The binder covers a patch of the bacterial ribosomal silencing factor RsfS where β-strands meet a helical segment and nearby loops. Aromatic and aliphatic side chains make up much of this surface, with several acidic ones among them.

RsfS sequence: MTEDVARGDHTLAVSRMLAQRAAELLLEKKCEDVKILDVHGLTSATSFFVIATADSERKAEAAYEHVVEELKHEDERPLHVEGGESLHWVLIDYFDVVVHVFMPDERRFYDLESLWADAPVTEVEPPPDA

Starting nanobody: EVKLVESGGGLVQPGGSLRLSCAASGFVFIIIAMGWYRQTPGKQRDLVADISANGRANYGDSVKGRFTISRDNTKNTVYLQMNSLKPEDTAVYYCAAIDLLDVRYYYWGQGTQVTVSS

Backbone model:
Amino acid sequence: MTEDVARGDHTLAVSRMLAQRAAELLLEKKCEDVKILDVHGLTSATSFFVIATADSERKAEAAYEHVVEELKHEDERPLHVEGGESLHWVLIDYFDVVVHVFMPDERRFYDLESLWADAPVTEVEPPPDA
Amino acid sequence: EVKLVESGGGLVQPGGSLRLSCAASGFVFIIIAMGWYRQTPGKQRDLVADISANGRANYGDSVKGRFTISRDNTKNTVYLQMNSLKPEDTAVYYCAAIDLLDVRYYYWGQGTQVTVSS
Repeated sequence: MTEDVARGDHTLAVSRMLAQRAAELLLEKKCEDVKILDVHGLTSATSFFVIATADSERKAEAAYEHVVEELKHEDERPLHVEGGESLHWVLIDYFDVVVHVFMPDERRFYDLESLWADAPVTEVEPPPDA
Repeated sequence: EVKLVESGGGLVQPGGSLRLSCAASGFVFIIIAMGWYRQTPGKQRDLVADISANGRANYGDSVKGRFTISRDNTKNTVYLQMNSLKPEDTAVYYCAAIDLLDVRYYYWGQGTQVTVSS
């Protein structure tokens, strides 16, 4: 039995699972360079960033819509979705998890990973063929 | 709420220089980019220059080599050094900022007039 089911830690554990799930959904839509930044000890604004690259507007739209739709079926609804009109930077705010889908130029310009260089990073890869 | 306070606009002769500054306060989380846009009457705001929190800068084509954007990370203040000013640089210059969690909201200052004329 993991400590994450203990009453005192269940909120962070749930947020970590949500971040992992969002990252997997982005990979299903072929987003690249998918990372989870654990910022819970570095800021009070949120617990995790999920960052991914979509190399076209069409891919960015497909990816963010997939995340929102699949998480809705799991009873997770975002507080906000921003940037769905331009698709160069889409932000999906799940309160304790914030998902960022960038086109390549925007990812390099904003460079969130350097701003949060002290955050533990999980590089999320597609699951093995099973 | 993000609040932007601008200074440095004015009247200058062609070939002259001005330095604009803009200080941000009241941000929700962290300001990940700041910049300057300009607008002439009846036209859309055009990017002059912006700069990310990490110091990466972009410039509009018409100002490359003449304008320099810089940022003081400790004061959340952005500067625009404008050299070799031309009459076509005449516009209202607006400071803009993006908070990381509020990406749809460019926060805007009230604008400062720059007039380049003899």

All structures and binding effects described here come from prediction rather than measurement. Each variant is compared with the parent sequence, the best design up to that point. Numbering runs sequentially along each chain, not by an antibody scheme, and residues belong to the binder unless assigned to the target.

## Variant 1

N54→V, in CDR2, is predicted to be very helpful and is carried forward. Asparagine hydrogen-bonds to the backbone of target Y110 and D111 and touches target L115. Valine gives up those bonds and rests against target D111 and L115, suggesting that a compact nonpolar group suits this spot better.

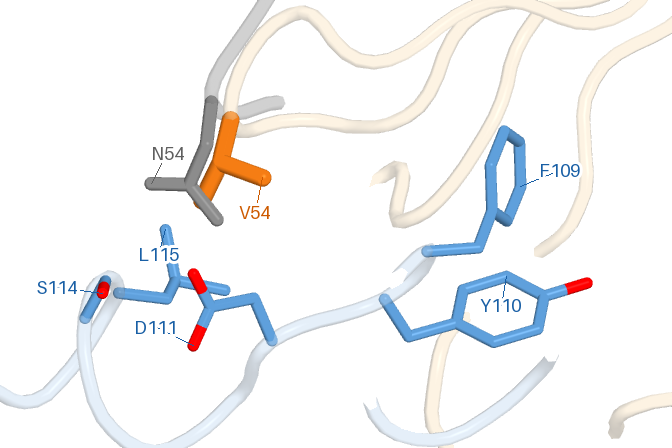
N54→V beside target D111 and L115, with the old side chain gray, the new one orange and target residues blue. Throughout, dashed lines are the polar contacts of just the one model drawn; the description keeps to bonds found in a majority of the models.

## Variant 2

Together, I32→Y in CDR1 and D50→V in CDR2 are predicted to be very harmful. In the parent sequence, I32 nestles against target W89, Y110 and L112, while D50 grazes target F109. The variant cannot be placed reliably. Tyrosine may crowd the hydrophobic cluster, but either mutation could be responsible.

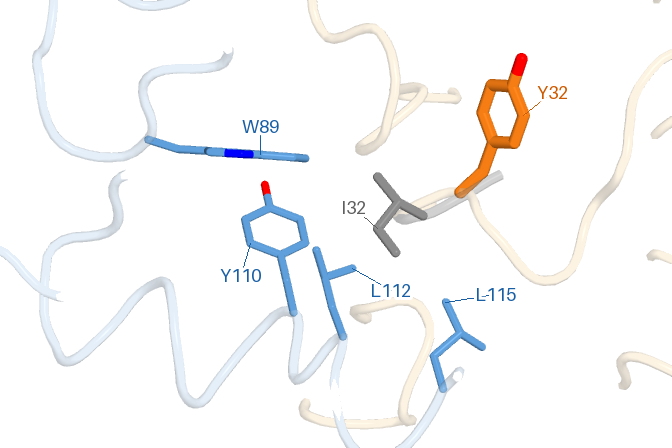
I32→Y, laid onto the parent's pose, among target W89, Y110, L112 and L115.

## Variant 3

Combining V54→Y with the CDR3 mutations L100→I and R104→N is predicted to be severely harmful. Beforehand, V54 meets target D111 and L115, L100 lies against target F49, W89 and L112, and R104 skims the surface near target E82. No dependable pose emerges, so poor fit from added bulk or altered branching is only a possibility.

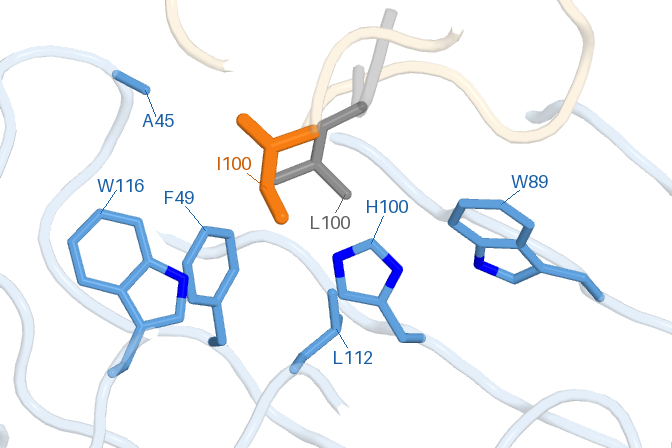
L100→I near target F49, W89, H100 and L112.

## Variant 4

V103→I in CDR3 is predicted to be harmless but brings no gain, and is not kept. Both side chains contact target E82, W89 and L91, so the extra carbon apparently fits without finding a new partner.

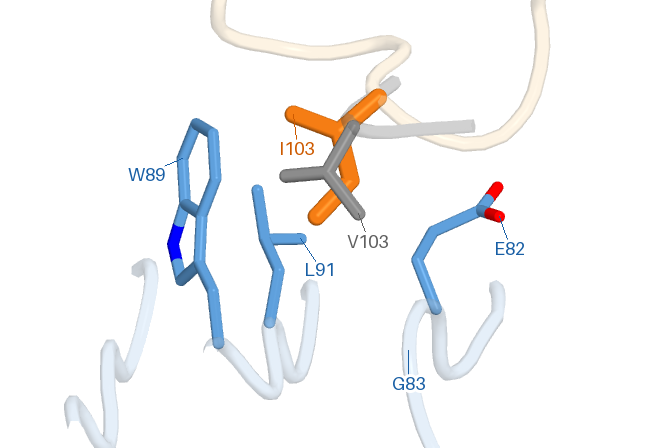
V103→I beside target E82, W89 and L91.

## Variant 5

I32→F, R56→F and A57→F are jointly predicted to be very harmful, leaving the binding pose uncertain. In CDR2, R56 forms a salt bridge with target D111 and a hydrogen bond to the backbone of target R108, neither of which a phenyl ring can supply. Rings also replace the closely packed I32 and the peripheral A57, so the cause is unresolved.

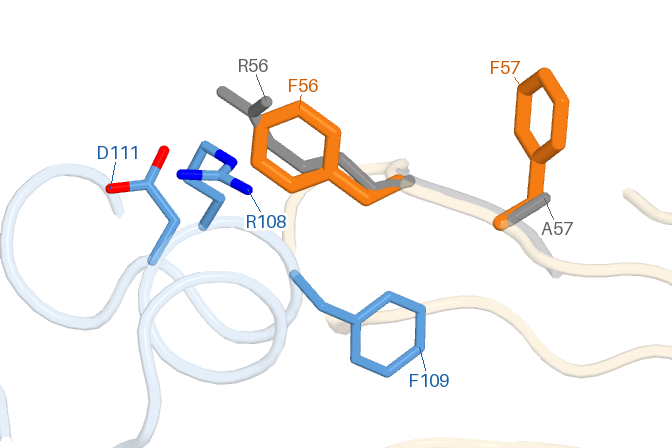
R56→F and A57→F, laid onto the parent's pose, near target R108, F109 and D111.

## Variant 6

The pair N58→R in CDR2 and L101→M in CDR3 is predicted to be helpful, and both enter the parent sequence. Position 58 still leans on target F109 and position 101 on target V98, while a backbone hydrogen bond from 101 to target H80 drops out. These contacts do not explain the gain.

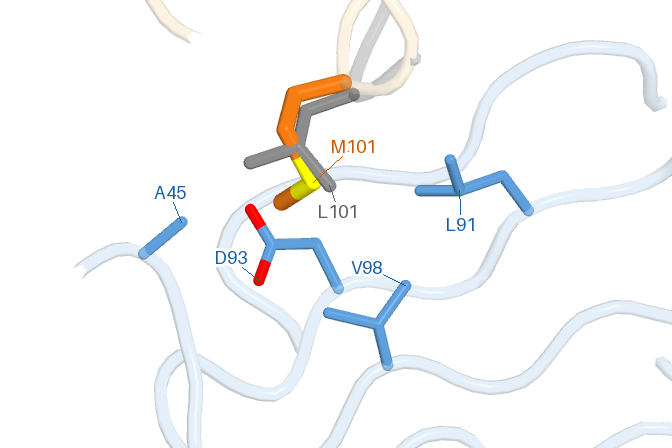
L101→M among target A45, L91, D93 and V98.

## Variant 7

R56→N with V103→I is predicted to be harmless, and the parent sequence stands. Asparagine loses the salt bridge to target D111 but bonds to the backbone of target F109 as well as R108. I103 adds a backbone hydrogen bond to target E82, and L100 reaches target W116. The gains may offset the loss.

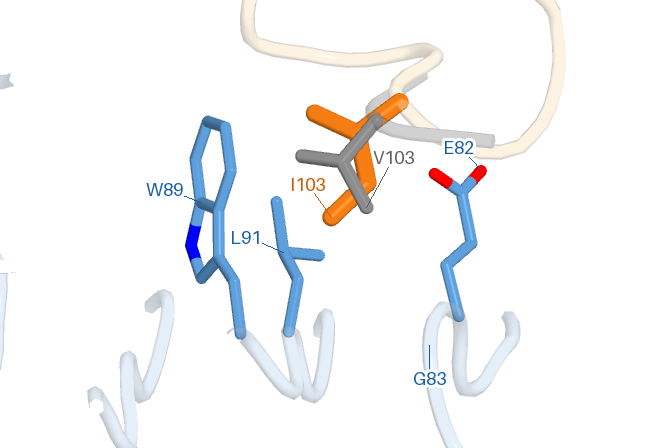
V103→I near target E82, G83, W89 and L91.

## Variant 8

On its own, R104→S is predicted to be neutral and is not retained. Arginine lies along target E82 and G83 and pairs with target E85, whereas serine hydrogen-bonds to target E82. L100 also loses touch with target F49. The salt bridge appears replaceable by a short polar contact.

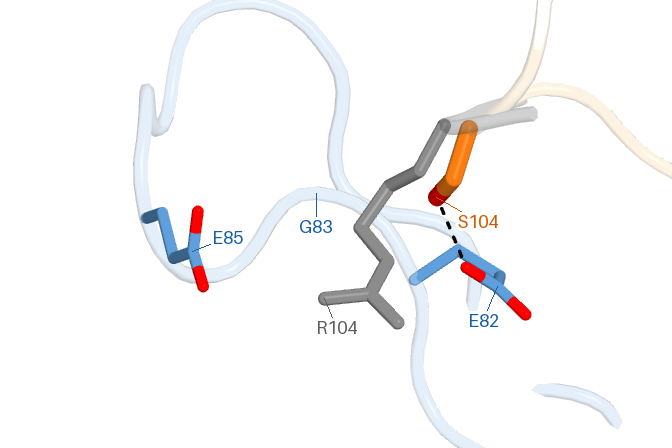
R104→S beside target E82, G83 and E85.

## Variant 9

The combination I32→W, A57→Y and R104→S is predicted to be very harmful, and yields no trustworthy pose. Serine is tolerated alone, and A57 only brushes target F109. Suspicion falls on position 32, where every aromatic replacement accompanies a large decline, perhaps because target W89, Y110 and L112 leave little room. None of these replacements is tested alone.

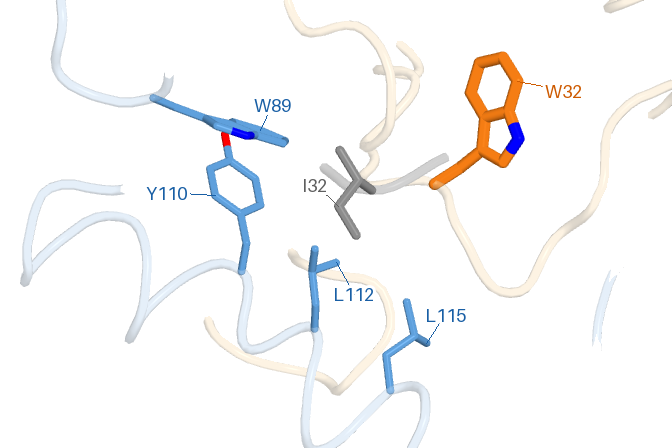
I32→W among target W89, Y110, L112 and L115.

## Variant 10

R56→N and the reversion R58→N are predicted to be harmless, and neither is adopted. Both positions stay against target F109, and N56 again trades the salt bridge for another bond to the target backbone. L100 gains target W116, while D102 no longer sits near the like-charged target E82, which may compensate.

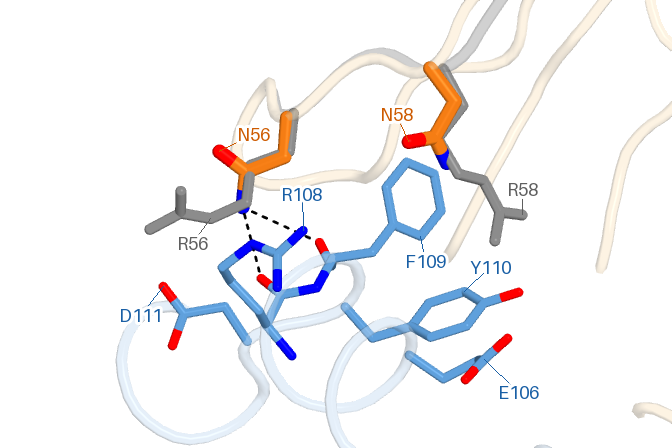
R56→N and R58→N near target R108, F109 and D111.

## Variant 11

Three CDR3 mutations, D99→Q, V103→I and R104→S, are predicted to be helpful together, and all are carried forward. Position 99 has no stable target contact before or after, and I103 keeps valine's partners. S104 exchanges the salt bridge to target E85 for hydrogen bonds with target E82 and G83.

Nearby, M101 gains target A45 and D93, L100 shifts from target F49 to W116, and F29 in CDR1 loses target T43 and W116. Since the mutations at 103 and 104 are each neutral alone, the benefit may come from Q99 reshaping the loop or from the combination.

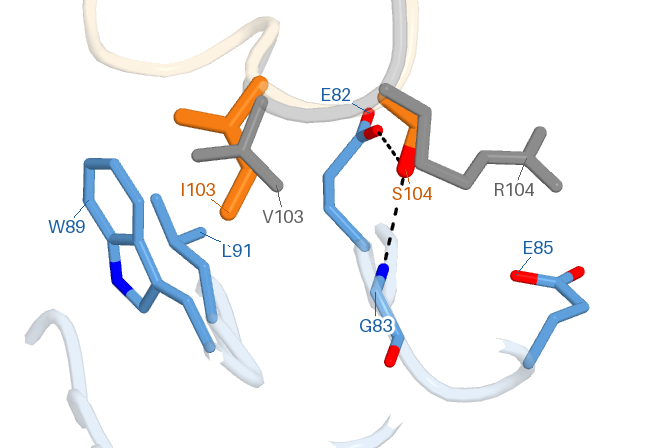
V103→I and R104→S beside target E82, G83, E85 and W89.

## Variant 12

A57→T plus D102→E is predicted to be neutral, leaving the parent sequence unchanged. Position 57 still only grazes target F109, and position 102 remains an acid near target E82. That glutamate gains a hydrogen bond from the I103 backbone and loses one from S104, plausibly an even exchange.

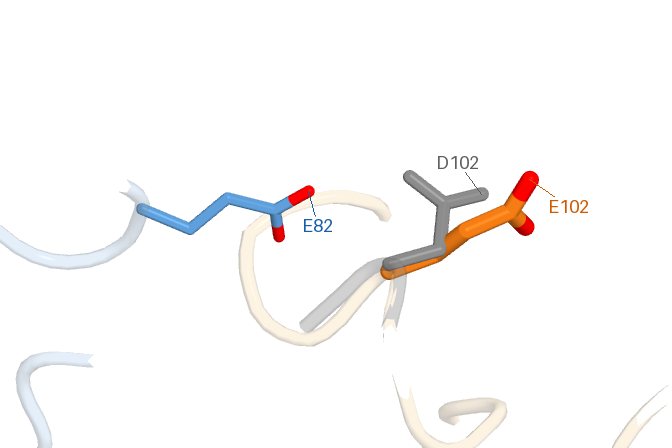
D102→E next to target E82.

## Variant 13

A57→T alone is predicted to be harmless and is not kept. Threonine, like alanine, scarcely reaches target F109, so its hydroxyl seems to have little to offer here.

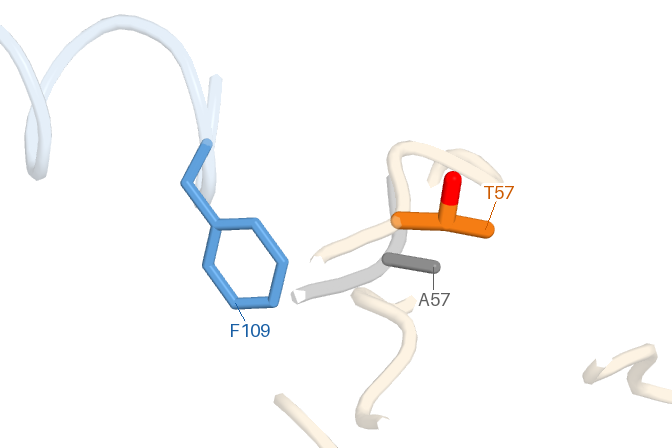
A57→T next to target F109.

## Variant 14

Taken together, R58→N, I98→V and Y105→K are predicted to be neutral, so the parent sequence stays. N58 maintains contact with target F109. In CDR3, shortening I98 removes only a glancing contact with target Y110, and neither residue at 105 steadily engages the target.

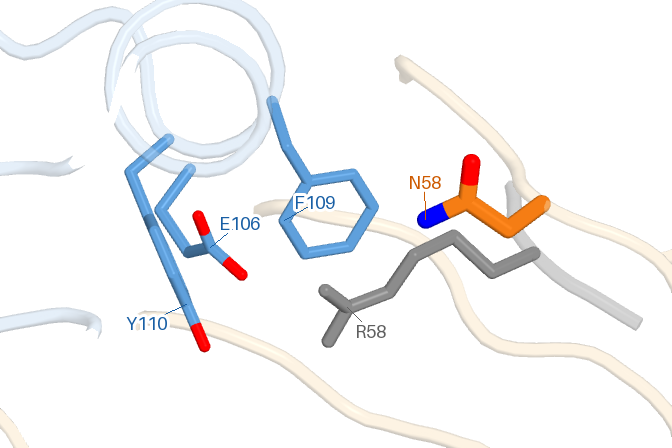
R58→N near target E106, F109 and Y110.

## Variant 15

M101→V with S104→H is predicted to be harmful. Methionine spans target A45, D93 and V98 and, in this parent, makes a backbone hydrogen bond to target H80. The shorter valine merely brushes that histidine. H104 keeps a hydrogen bond to target G83 but loses those to target E82. Either loss could matter.

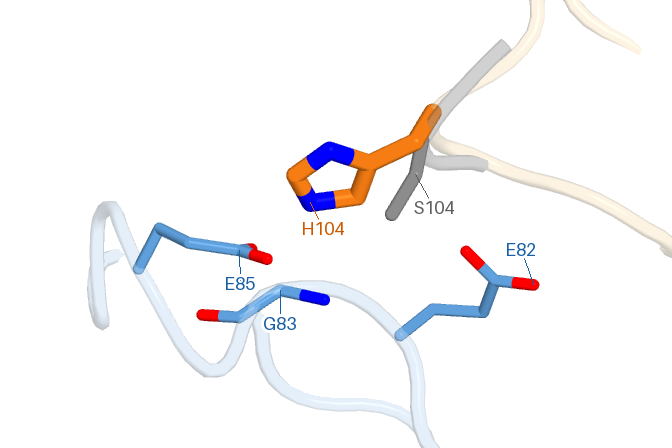
S104→H beside target E82, G83 and E85.

## Variant 16

The set F29→L, A57→Y and M101→N is predicted to be harmful. L29 loosens the contact with target A45, Y57 stays marginal, and polar N101 makes only faint contacts. L100 also loses target W89 and W116, and a hydrogen bond to target E82 passes from S104 to I103. Reduced hydrophobic packing is a plausible cause, though no single mutation is isolated.

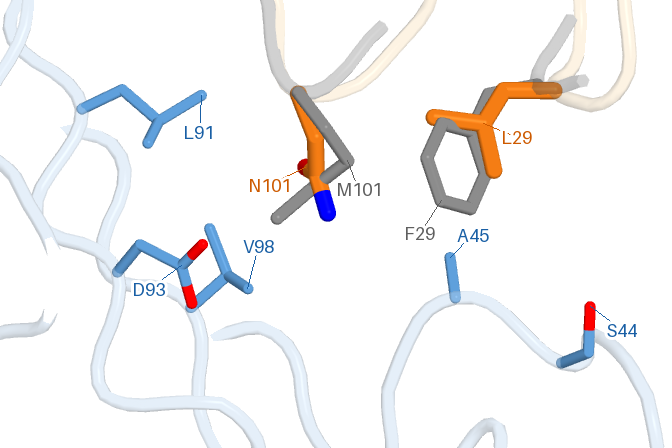
M101→N and F29→L near target A45, L91, D93 and V98.

## Variant 17

R58→I is predicted to be harmful. Isoleucine still touches target F109, so the contacts give no explanation. Because arginine and asparagine are both tolerated, the position may prefer a polar side chain or dislike β-branching.

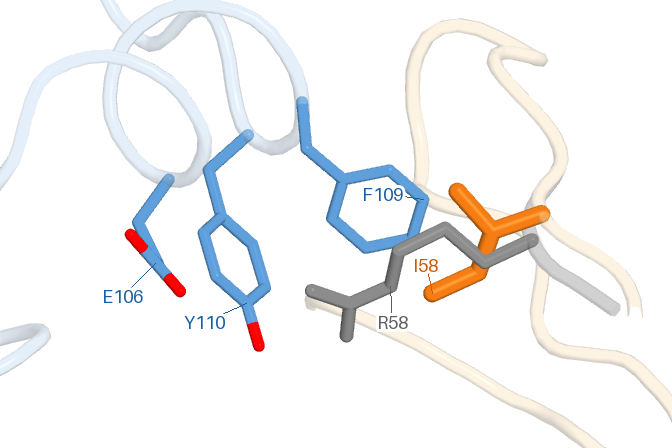
R58→I near target E106, F109 and Y110.

## The resulting design

Variant 11 is the best overall and is predicted to be far better than the start. It carries N54→V, N58→R, D99→Q, L101→M, V103→I and R104→S.

Final sequence: EVKLVESGGGLVQPGGSLRLSCAASGFVFIIIAMGWYRQTPGKQRDLVADISAVGRARYGDSVKGRFTISRDNTKNTVYLQMNSLKPEDTAVYYCAAIQLMDISYYYWGQGTQVTVSS

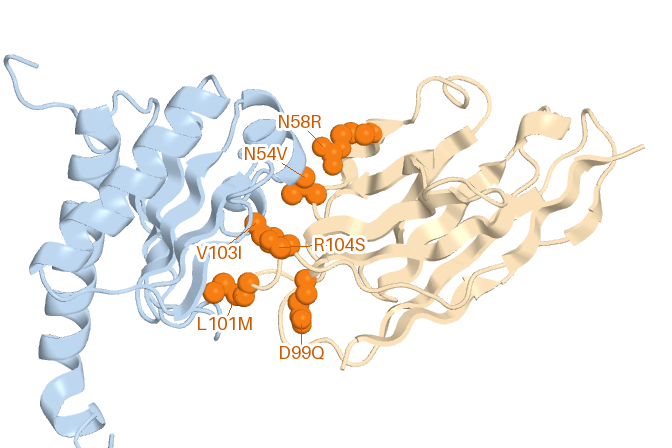
The final complex, with RsfS pale blue, the binder pale orange and side chains that differ from the start as orange spheres.

On the helical side of RsfS, the predictions favor a compact nonpolar residue at 54 against target L115, the clearest single gain. Around target F109 they favor polar residues: S52 and arginine or asparagine at 56 bond to the target backbone, with arginine or asparagine alongside at 58. The aliphatic I32 links this region to target W89.

Over the strands, the predictions favor hydrophobic CDR3 residues, with leucine at 100, a long side chain such as methionine at 101, and valine or isoleucine at 103. A small hydrogen-bonding serine at 104 suits target E82 and G83. They argue against isoleucine at 58 and, less certainly because the mutations come in groups, against aromatic rings at 32 and short or polar residues at 101.